# Mutations in a nanobody directed at a BTB domain-containing protein

The binder, a nanobody, covers a surface where helices lie beside a strand and its flanking loops, bringing together hydrophobic side chains, polar groups and exposed backbone. This surface belongs to a BTB domain-containing protein from Cellia, and the sequence shown may be a single domain of it.

Target sequence: MCKGFHSLQRDGQMVDVTIAAGGKIFKAHKLVLSVCSPYFQKIFLEHPSQHPILFMTDVNSHHMAGLLDFMYSGQVNVKYEDLPNFLKVAEALQVKGLHGEVGSLPVRTRRR

Starting nanobody: EVQLVESGGGLVQAGGSLRLSCVASGITIEDDFLAWYRQPPGNERDWVATILPIVLAYADSVKGRFTVSRDNAKNTLYLQMNSLEPEDTATYYCWDYDNKIWGQGTLVTVSS

Here is the predicted structure of the unmutated complex.
């Protein structure tokens, strides 16, 4: 992933999709989501809209933020006790690189 | 046989509301990739809204005014349309991406 995409996403620049999850609003790039998730790709290719608005019905804001961090940077930090729920959401959204056995995933757990 | 049948269209004054229904038979729609499209007079068919298991997606033109939902017990897809404008005048179709089937359409006319 080109290094600059995450900076643009954090600054809300050139964004073309709005995602509502768990009472928070995220803005992102359709291209990045489409490359990282066949689920999102299907939505954007089948519905050519300039700026679609997506409402996530069973995704809390922490999980959505973590998935966006992973899609843009290739890494995410997740609390150990939350990891099973995080991976369930990643699987439902078909996020590439986040399915398989827990011990083999590119996910860093925090134990503190 | 798989069928989608729309109903609930009609004539309504600007600012009014309508609820469209799309009843499916021959399939269970709970997990299906379902959408509403509309075709304004003399124009191409435009995407309006989509429902998937964990995502509701909307075109920017209907943001905050339209709500898509489904009732699994009645095998029915709904489109709640509020704050209708003359530009919303169109034939509304439901579409099942998984089964590749269109409904027959229901006409909505919004008078000023």
């Amino acid at each position: 992933m080109c290094k600059g995409f995450h900076s643009l996403q954090r600054d809300g620049q050139m964004v073309d999709v709005t995602i509502a999850a768990g009472g928070k609003i995220f803005k992102a790039h359709k291209l990045v989501l489409s490359v990282c998730s066949p689920y999102f790709q299907k939505i954007f290719l089948e519905h050519p809209s300039q700026h679609p608005i997506l409402f996530m019905t069973d995704v809390n804001s922490h999980h959505m933020a973590g998935l966006l961090d992973f899609m843009y940077s290739g890494q995410v930090n997740v609390k150990y006790e939350d990891l099973p729920n995080f991976l369930k959401v990643a699987e439902a959204l078909q996020v590439k690189g986040l399915h398989g056995e827990v011990g083999s995933l590119p996910v860093r757990t925090r134990r503190r | 046989e798989v069928q989608l049948v729309e109903s609930g269209g009609g004539l309504v004054q600007a600012g009014g509301s309508l609820r469209l229904s799309c009843v499916a038979s021959g399939i269970t729609i709970e997990d299906d990739f379902l959408a509403w499209y509309r075709q304004p007079p003399g124009n191409e068919r435009d995407w309006v809204a989509t429902i998937l298991p964990i995502v509701l997606a909307y075109a920017d033109s209907v943001k905050g005014r339209f709500t898509v939902s489904r009732d699994n017990a009645k095998n029915t897809l709904y489109l709640q349309m509020n704050s209708l404008e003359p530009e919303d005048t169109a034939t509304y179709y439901c579409w099942d991406y998984d089964n590749k089937i269109w409904g027959q359409g229901t006409l909505v006319t919004v008078s000023s």

Residues are numbered sequentially along each chain, without an antibody numbering scheme. All structures and binding outcomes here are computational estimates, and none has been measured. Each candidate carries mutations in the binder and is compared with the template, the best design up to that point.

## V55S and A59S

In CDR2, binder V55 rests against target Y39, I43, L54 and M56, while binder A59 only grazes target S49. With both changed to serine, the candidate ranks higher and becomes the template.

S55 keeps contact with target Y39 and M56 and hydrogen-bonds to Y39 through both side chain and backbone. The backbone of binder I54 also bonds to that tyrosine, while S59 remains peripheral. The new bonds may explain the gain, but neither mutation is tested alone.

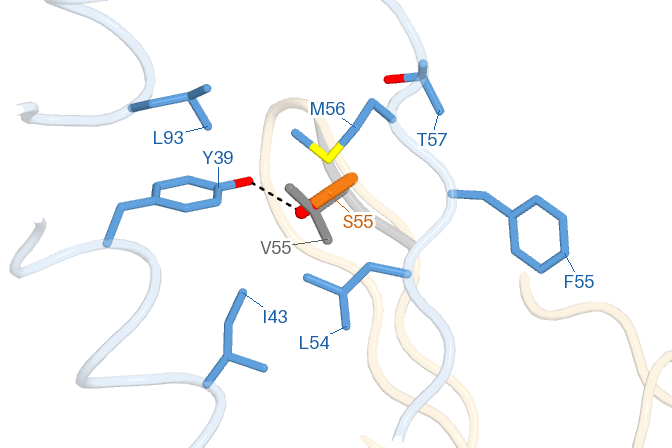
V55S beside target Y39, I43, L54 and M56, with the old side chain in gray, the new one in orange and target residues in blue. Throughout, dashed lines are the polar contacts of just the one model drawn; a bond that most other predictions lack is treated as absent in the text.

## Y58D

Binder Y58 pairs its backbone with target I53 and lays its ring against target F55. The predicted effect of aspartate here is strongly negative, and the template is kept.

The complex cannot be modelled reliably, so its contacts are unknown. A short, charged side chain is probably a poor substitute for a ring next to phenylalanine.

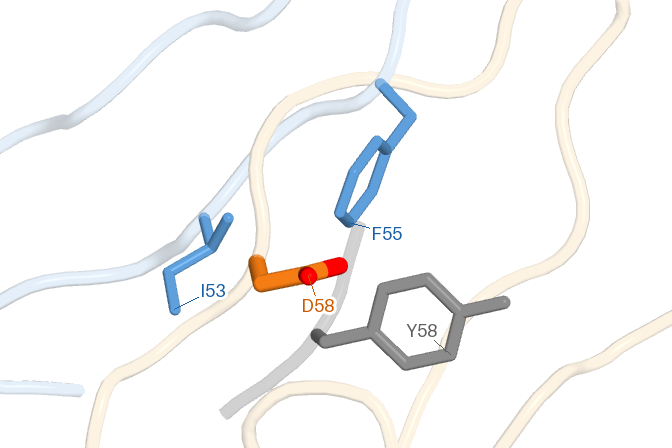
Y58D laid onto the earlier design's pose, with target I53 and F55.

## Y58R

Arginine replaces the same tyrosine beside target I53 and F55. This candidate is predicted to bind more weakly and is set aside.

Its placement is also uncertain. With either charge disfavored, loss of the aromatic ring is a plausible common cause.

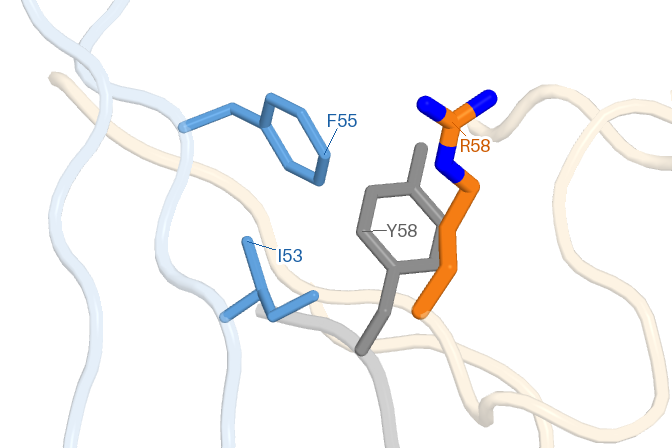
Y58R with target I53 and F55.

## F33Y and Y58D

Binder F33, in CDR1, contacts target K42, I43 and H47. It becomes tyrosine, while Y58D again removes the ring beside target F55. The pair underperforms by a wide margin in silico and is dropped.

No dependable pose emerges. Since Y58D alone causes a large loss, the result says little about F33Y.

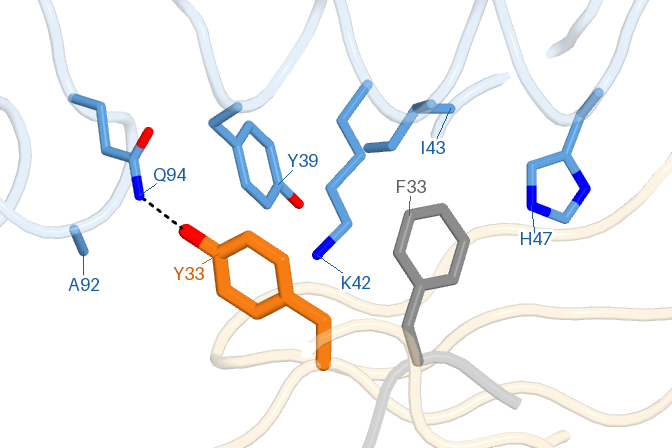
F33Y among target Y39, K42, I43 and H47.

## A57K

Binder A57 makes only glancing contact with target I43, I53 and L54. With lysine in its place, the candidate ranks far lower, so alanine stays.

The model gives no trustworthy arrangement of the chains. A long, charged side chain may not fit among these hydrophobic residues, where helix meets strand.

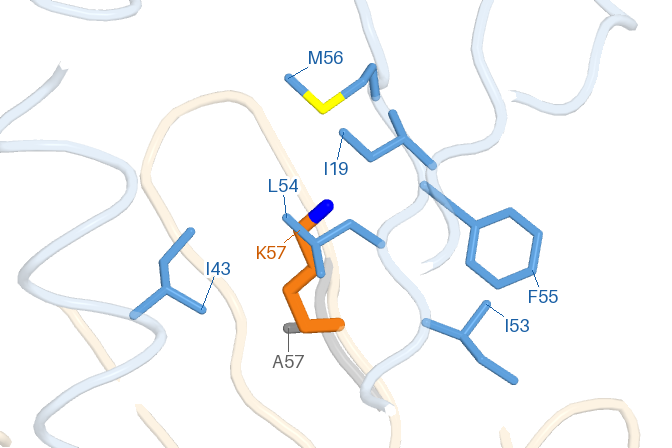
A57K laid onto the earlier design's pose, near target I43, I53 and L54.

## F33W

Tryptophan replaces binder F33, which lies against target K42, I43 and H47. The predicted effect is positive, and W33 enters the template.

The larger ring contacts target K42 and I43. Binder D60, in the framework, gains hydrogen bonds to target S49 and the H51 backbone, while bonds from binder Y37, W47 and the S55 backbone are lost. Broader coverage of the helix may help, although the shifts elsewhere could also contribute.

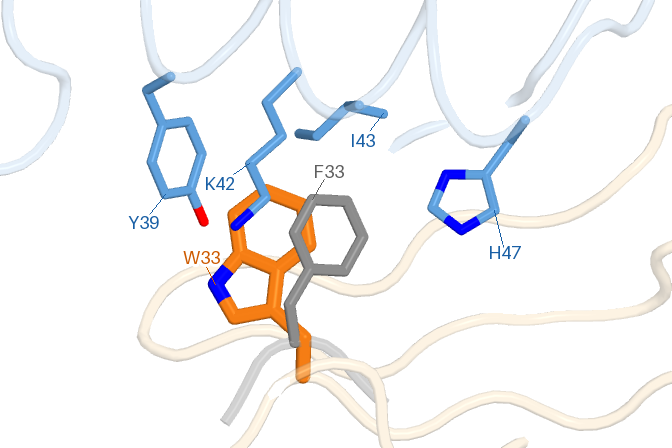
F33W with target Y39, K42, I43 and H47.

## L52V

Binder L52 spans target Y39 and I43. Shortened to valine, it yields a candidate predicted to bind much more weakly, and leucine is retained.

V52 still touches target Y39 but no longer reaches I43. Binder Y37 and W47 recover their hydrogen bonds without offsetting the loss, which suggests that leucine's reach and shape matter more.

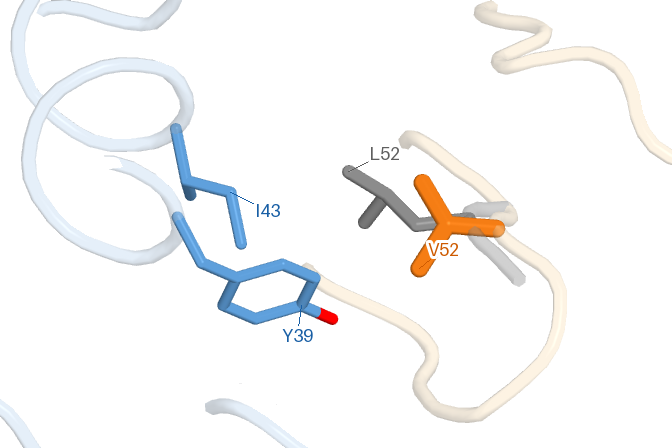
L52V beside target Y39 and I43.

## S55I

Binder S55 hydrogen-bonds to target Y39 and touches M56. An isoleucine at this position outperforms the template in silico and is carried forward.

I55 gives up the bond and nestles against target Y39, L54 and M56, while binder W47 regains its bond to target H47. Filling this largely hydrophobic site appears to be worth more than the serine's polar contact.

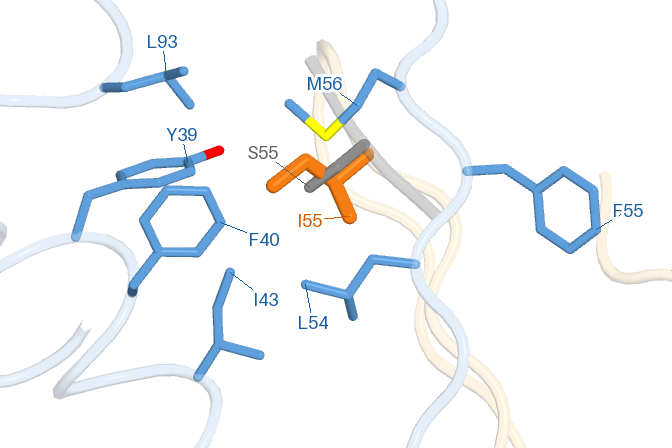
S55I among target Y39, F40, I43, L54, M56 and L93.

## W33F

In the current template, binder W33 covers target K42, I43, E46 and H47 and hydrogen-bonds to H47. Reverting to phenylalanine has a strongly negative predicted effect, so tryptophan remains.

F33 touches only target Y39 and K42, and added contacts from binder I55 to target F40 and I43 do not compensate. Both directions of this exchange favor tryptophan, probably for its larger surface and perhaps for its ring NH.

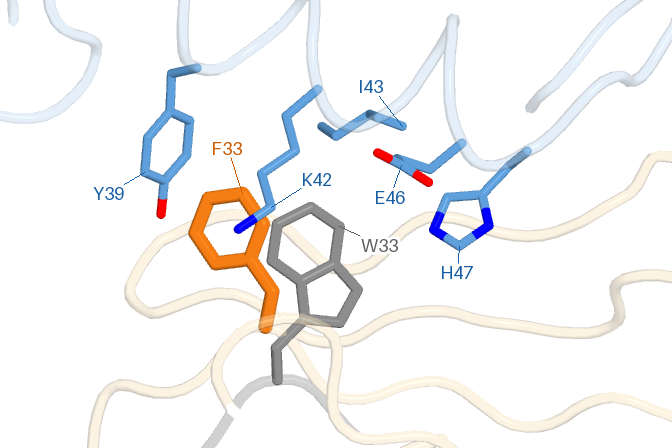
W33F with target Y39, K42, I43, E46 and H47.

## P53T and L56Q

Binder P53 brushes target Y39 and T57, and binder L56 leans on T57 while pairing its backbone with target F55. Changed to threonine and glutamine, respectively, they give a candidate that ranks lower and is not kept.

T53 hydrogen-bonds to target Y39, and Q56 bonds to target T57 while preserving the backbone pairing. Binder I54, however, loses a backbone bond to T57. The new polar contacts may not repay the cost of shedding water, though the two mutations cannot be judged separately.

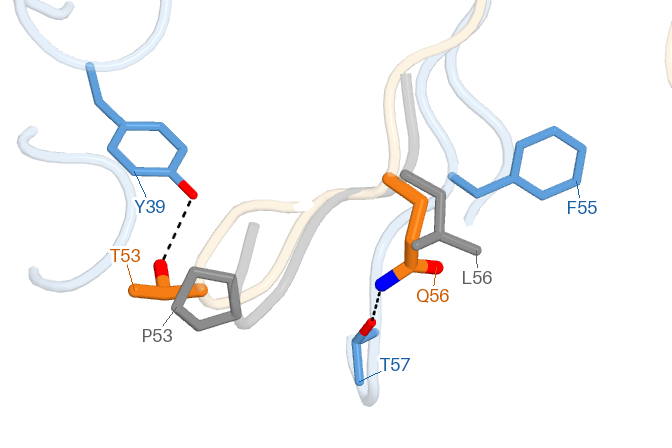
L56Q and P53T with target Y39, F55 and T57.

## A35I and S59R

Binder A35 sits at the edge of target H47, and binder S59 at the edge of target S49. The candidate with isoleucine and arginine at these positions is predicted to bind far more weakly, leaving the template unchanged.

I35 now presses on target H47, R59 still hardly meets S49, and binder D60 loses its hydrogen bond to S49. Disturbance of this target loop is possible, but the contacts do not clearly explain so large a loss or assign it to either mutation.

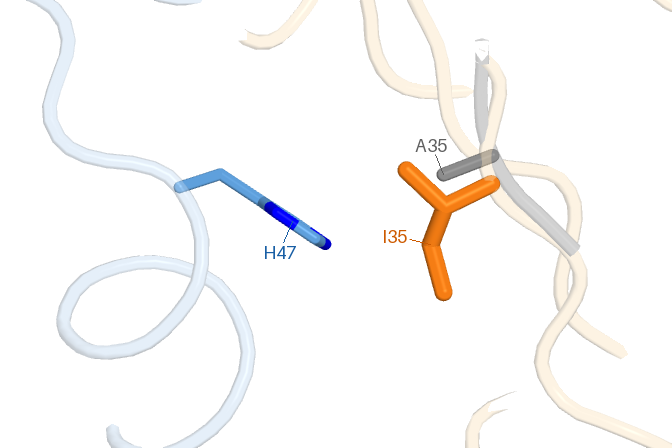
A35I next to target H47.

## W33Y and A57D

Tyrosine replaces binder W33, which contacts target K42, I43, E46 and H47, and aspartate replaces binder A57, which skims target I53 and L54. The combination underperforms heavily in silico and is discarded.

Y33 keeps most of these contacts, including the bond to target H47, and D57 lies against target L54. Binder Y58 loses its backbone pairing with target I53, and binder W47 and D60 lose interactions with target S49. Charge in a hydrophobic spot is a likely cause, consistent with A57K, although W33Y may share responsibility.

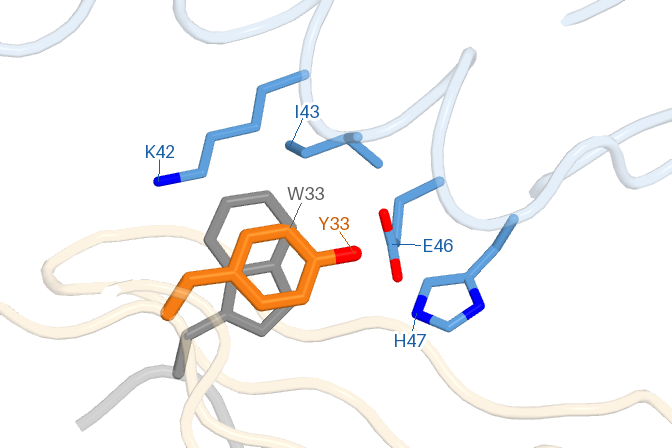
W33Y with target K42, I43, E46 and H47.

## P53R

Binder P53, in marginal contact with target Y39 and T57, becomes arginine. The candidate is predicted to bind more tightly and takes over as the template.

R53 both hydrogen-bonds to target Y39 and lies against it. Binder L52 gains contact with target Y39 and K42, and binder I54 with target M56, while some other contacts lapse. Threonine also bonded to Y39 in a lower-ranked pair, so arginine's additional packing may be what counts.

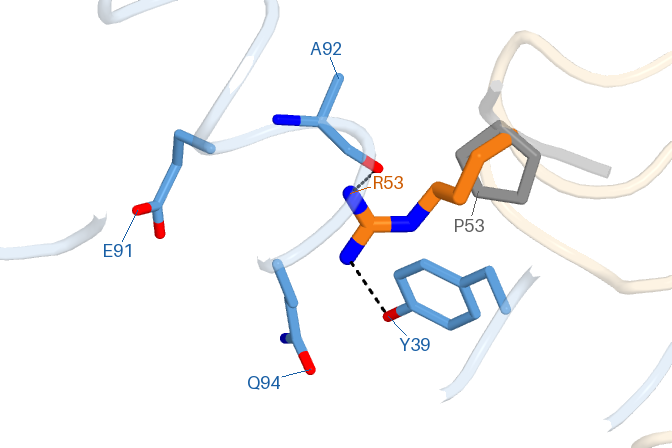
P53R with target Y39, E91, A92 and Q94, the old binder laid onto the new pose.

## Y58H

In this template, binder Y58 touches target F55 but lacks the backbone pairing with I53. Histidine ranks higher here and is adopted.

H58 keeps the F55 contact, restores the pairing and adds a side-chain hydrogen bond to the target I53 backbone. Binder A57 also settles against target I43 and L54. Unlike aspartate or arginine, histidine preserves an aromatic ring, and its compact, polar form seems suited to the strand edge.

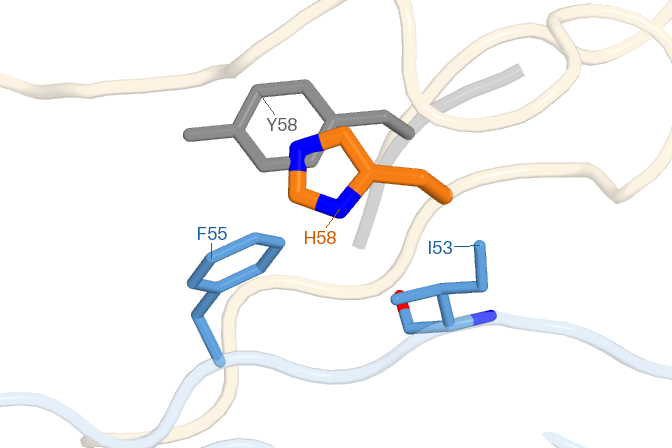
Y58H with target I53 and F55.

## I55V

Binder I55 now contacts target Y39, F40, I43, L54, M56 and L93. The predicted effect of trimming it to valine is strongly negative, and isoleucine is kept.

V55 no longer reaches target F40 or L93. Nearby binder backbone groups gain hydrogen bonds, but binder R53 loses its bond to target Y39, and binder I54 loses contact with target A92. Isoleucine's extra carbon probably completes the hydrophobic fit.

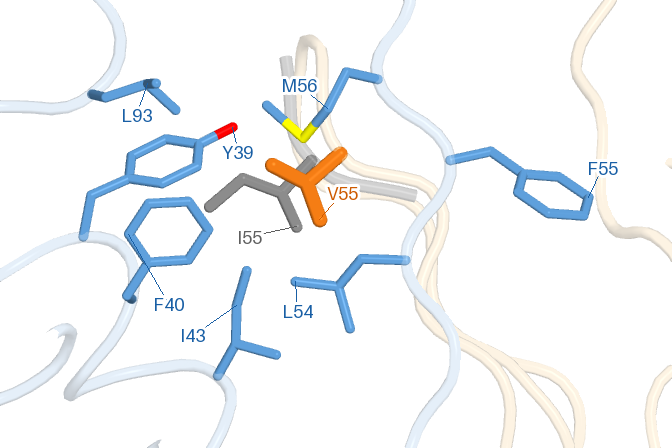
I55V among target Y39, F40, I43, L54, M56 and L93.

## L52Y

Binder L52, lying across target Y39, K42 and I43, is exchanged for tyrosine. The candidate underperforms in silico, and the template stands.

Y52 retains those contacts and adds a hydrogen bond to target K42, while binder A57 loses touch with target I43. The contacts offer little explanation, though the bulkier ring may displace the loop.

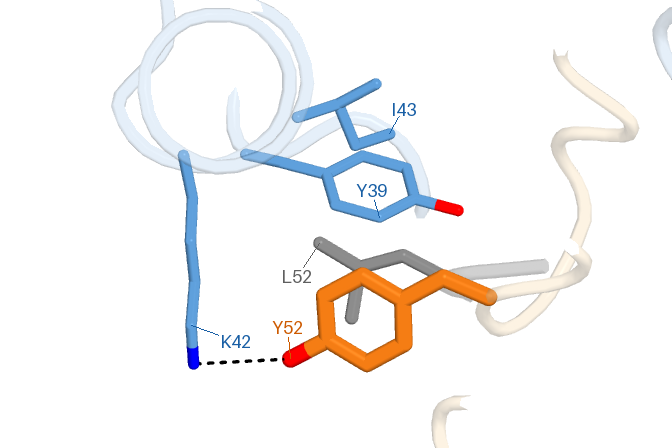
L52Y beside target Y39, K42 and I43.

## F33W, P53R, V55I, Y58H and A59S together

The best design overall is the template established by Y58H. It ranks far higher than the starting nanobody, and its interface is predicted with confidence.

Final nanobody: EVQLVESGGGLVQAGGSLRLSCVASGITIEDDWLAWYRQPPGNERDWVATILRIILAHSDSVKGRFTVSRDNAKNTLYLQMNSLEPEDTATYYCWDYDNKIWGQGTLVTVSS

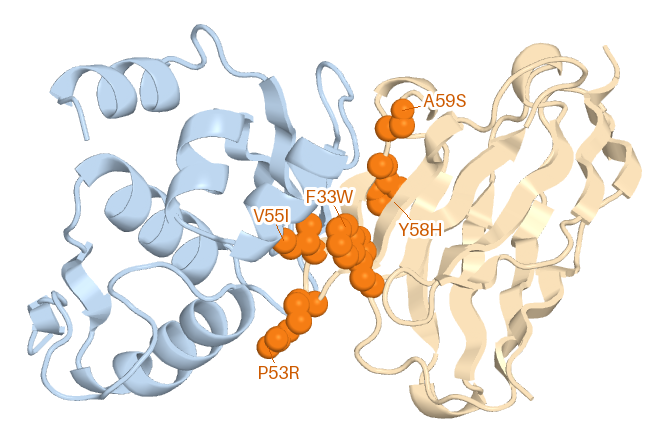
The whole final complex, with the target in pale blue, the binder in pale orange and side chains that differ from the start as orange spheres.

## What this target wants from a binder

The predictions favor a CDR2 that runs along the target strand, with the backbones of binder I54, L56 and H58 bonded to target T57, F55 and I53. Isoleucine is the preferred residue tested at binder position 55, where it fills the hydrophobic site between strand and helices. Binder position 58 favors a ring, especially histidine, position 53 favors arginine against target Y39, and position 52 favors leucine over valine or tyrosine.

Around this core, the models prefer tryptophan at binder position 33, against target K42 and E46. Binder W47, T50 and Y97 surround target H47, and binder D60 engages the target loop from S49 to H51, although these binder residues are never varied.

The predictions argue against aspartate or arginine at binder position 58, charged replacements for the small A57, and smaller side chains at 33, 52 or 55. They favor close fit over simply adding hydrogen bonds, since several candidates gain such bonds and still rank lower.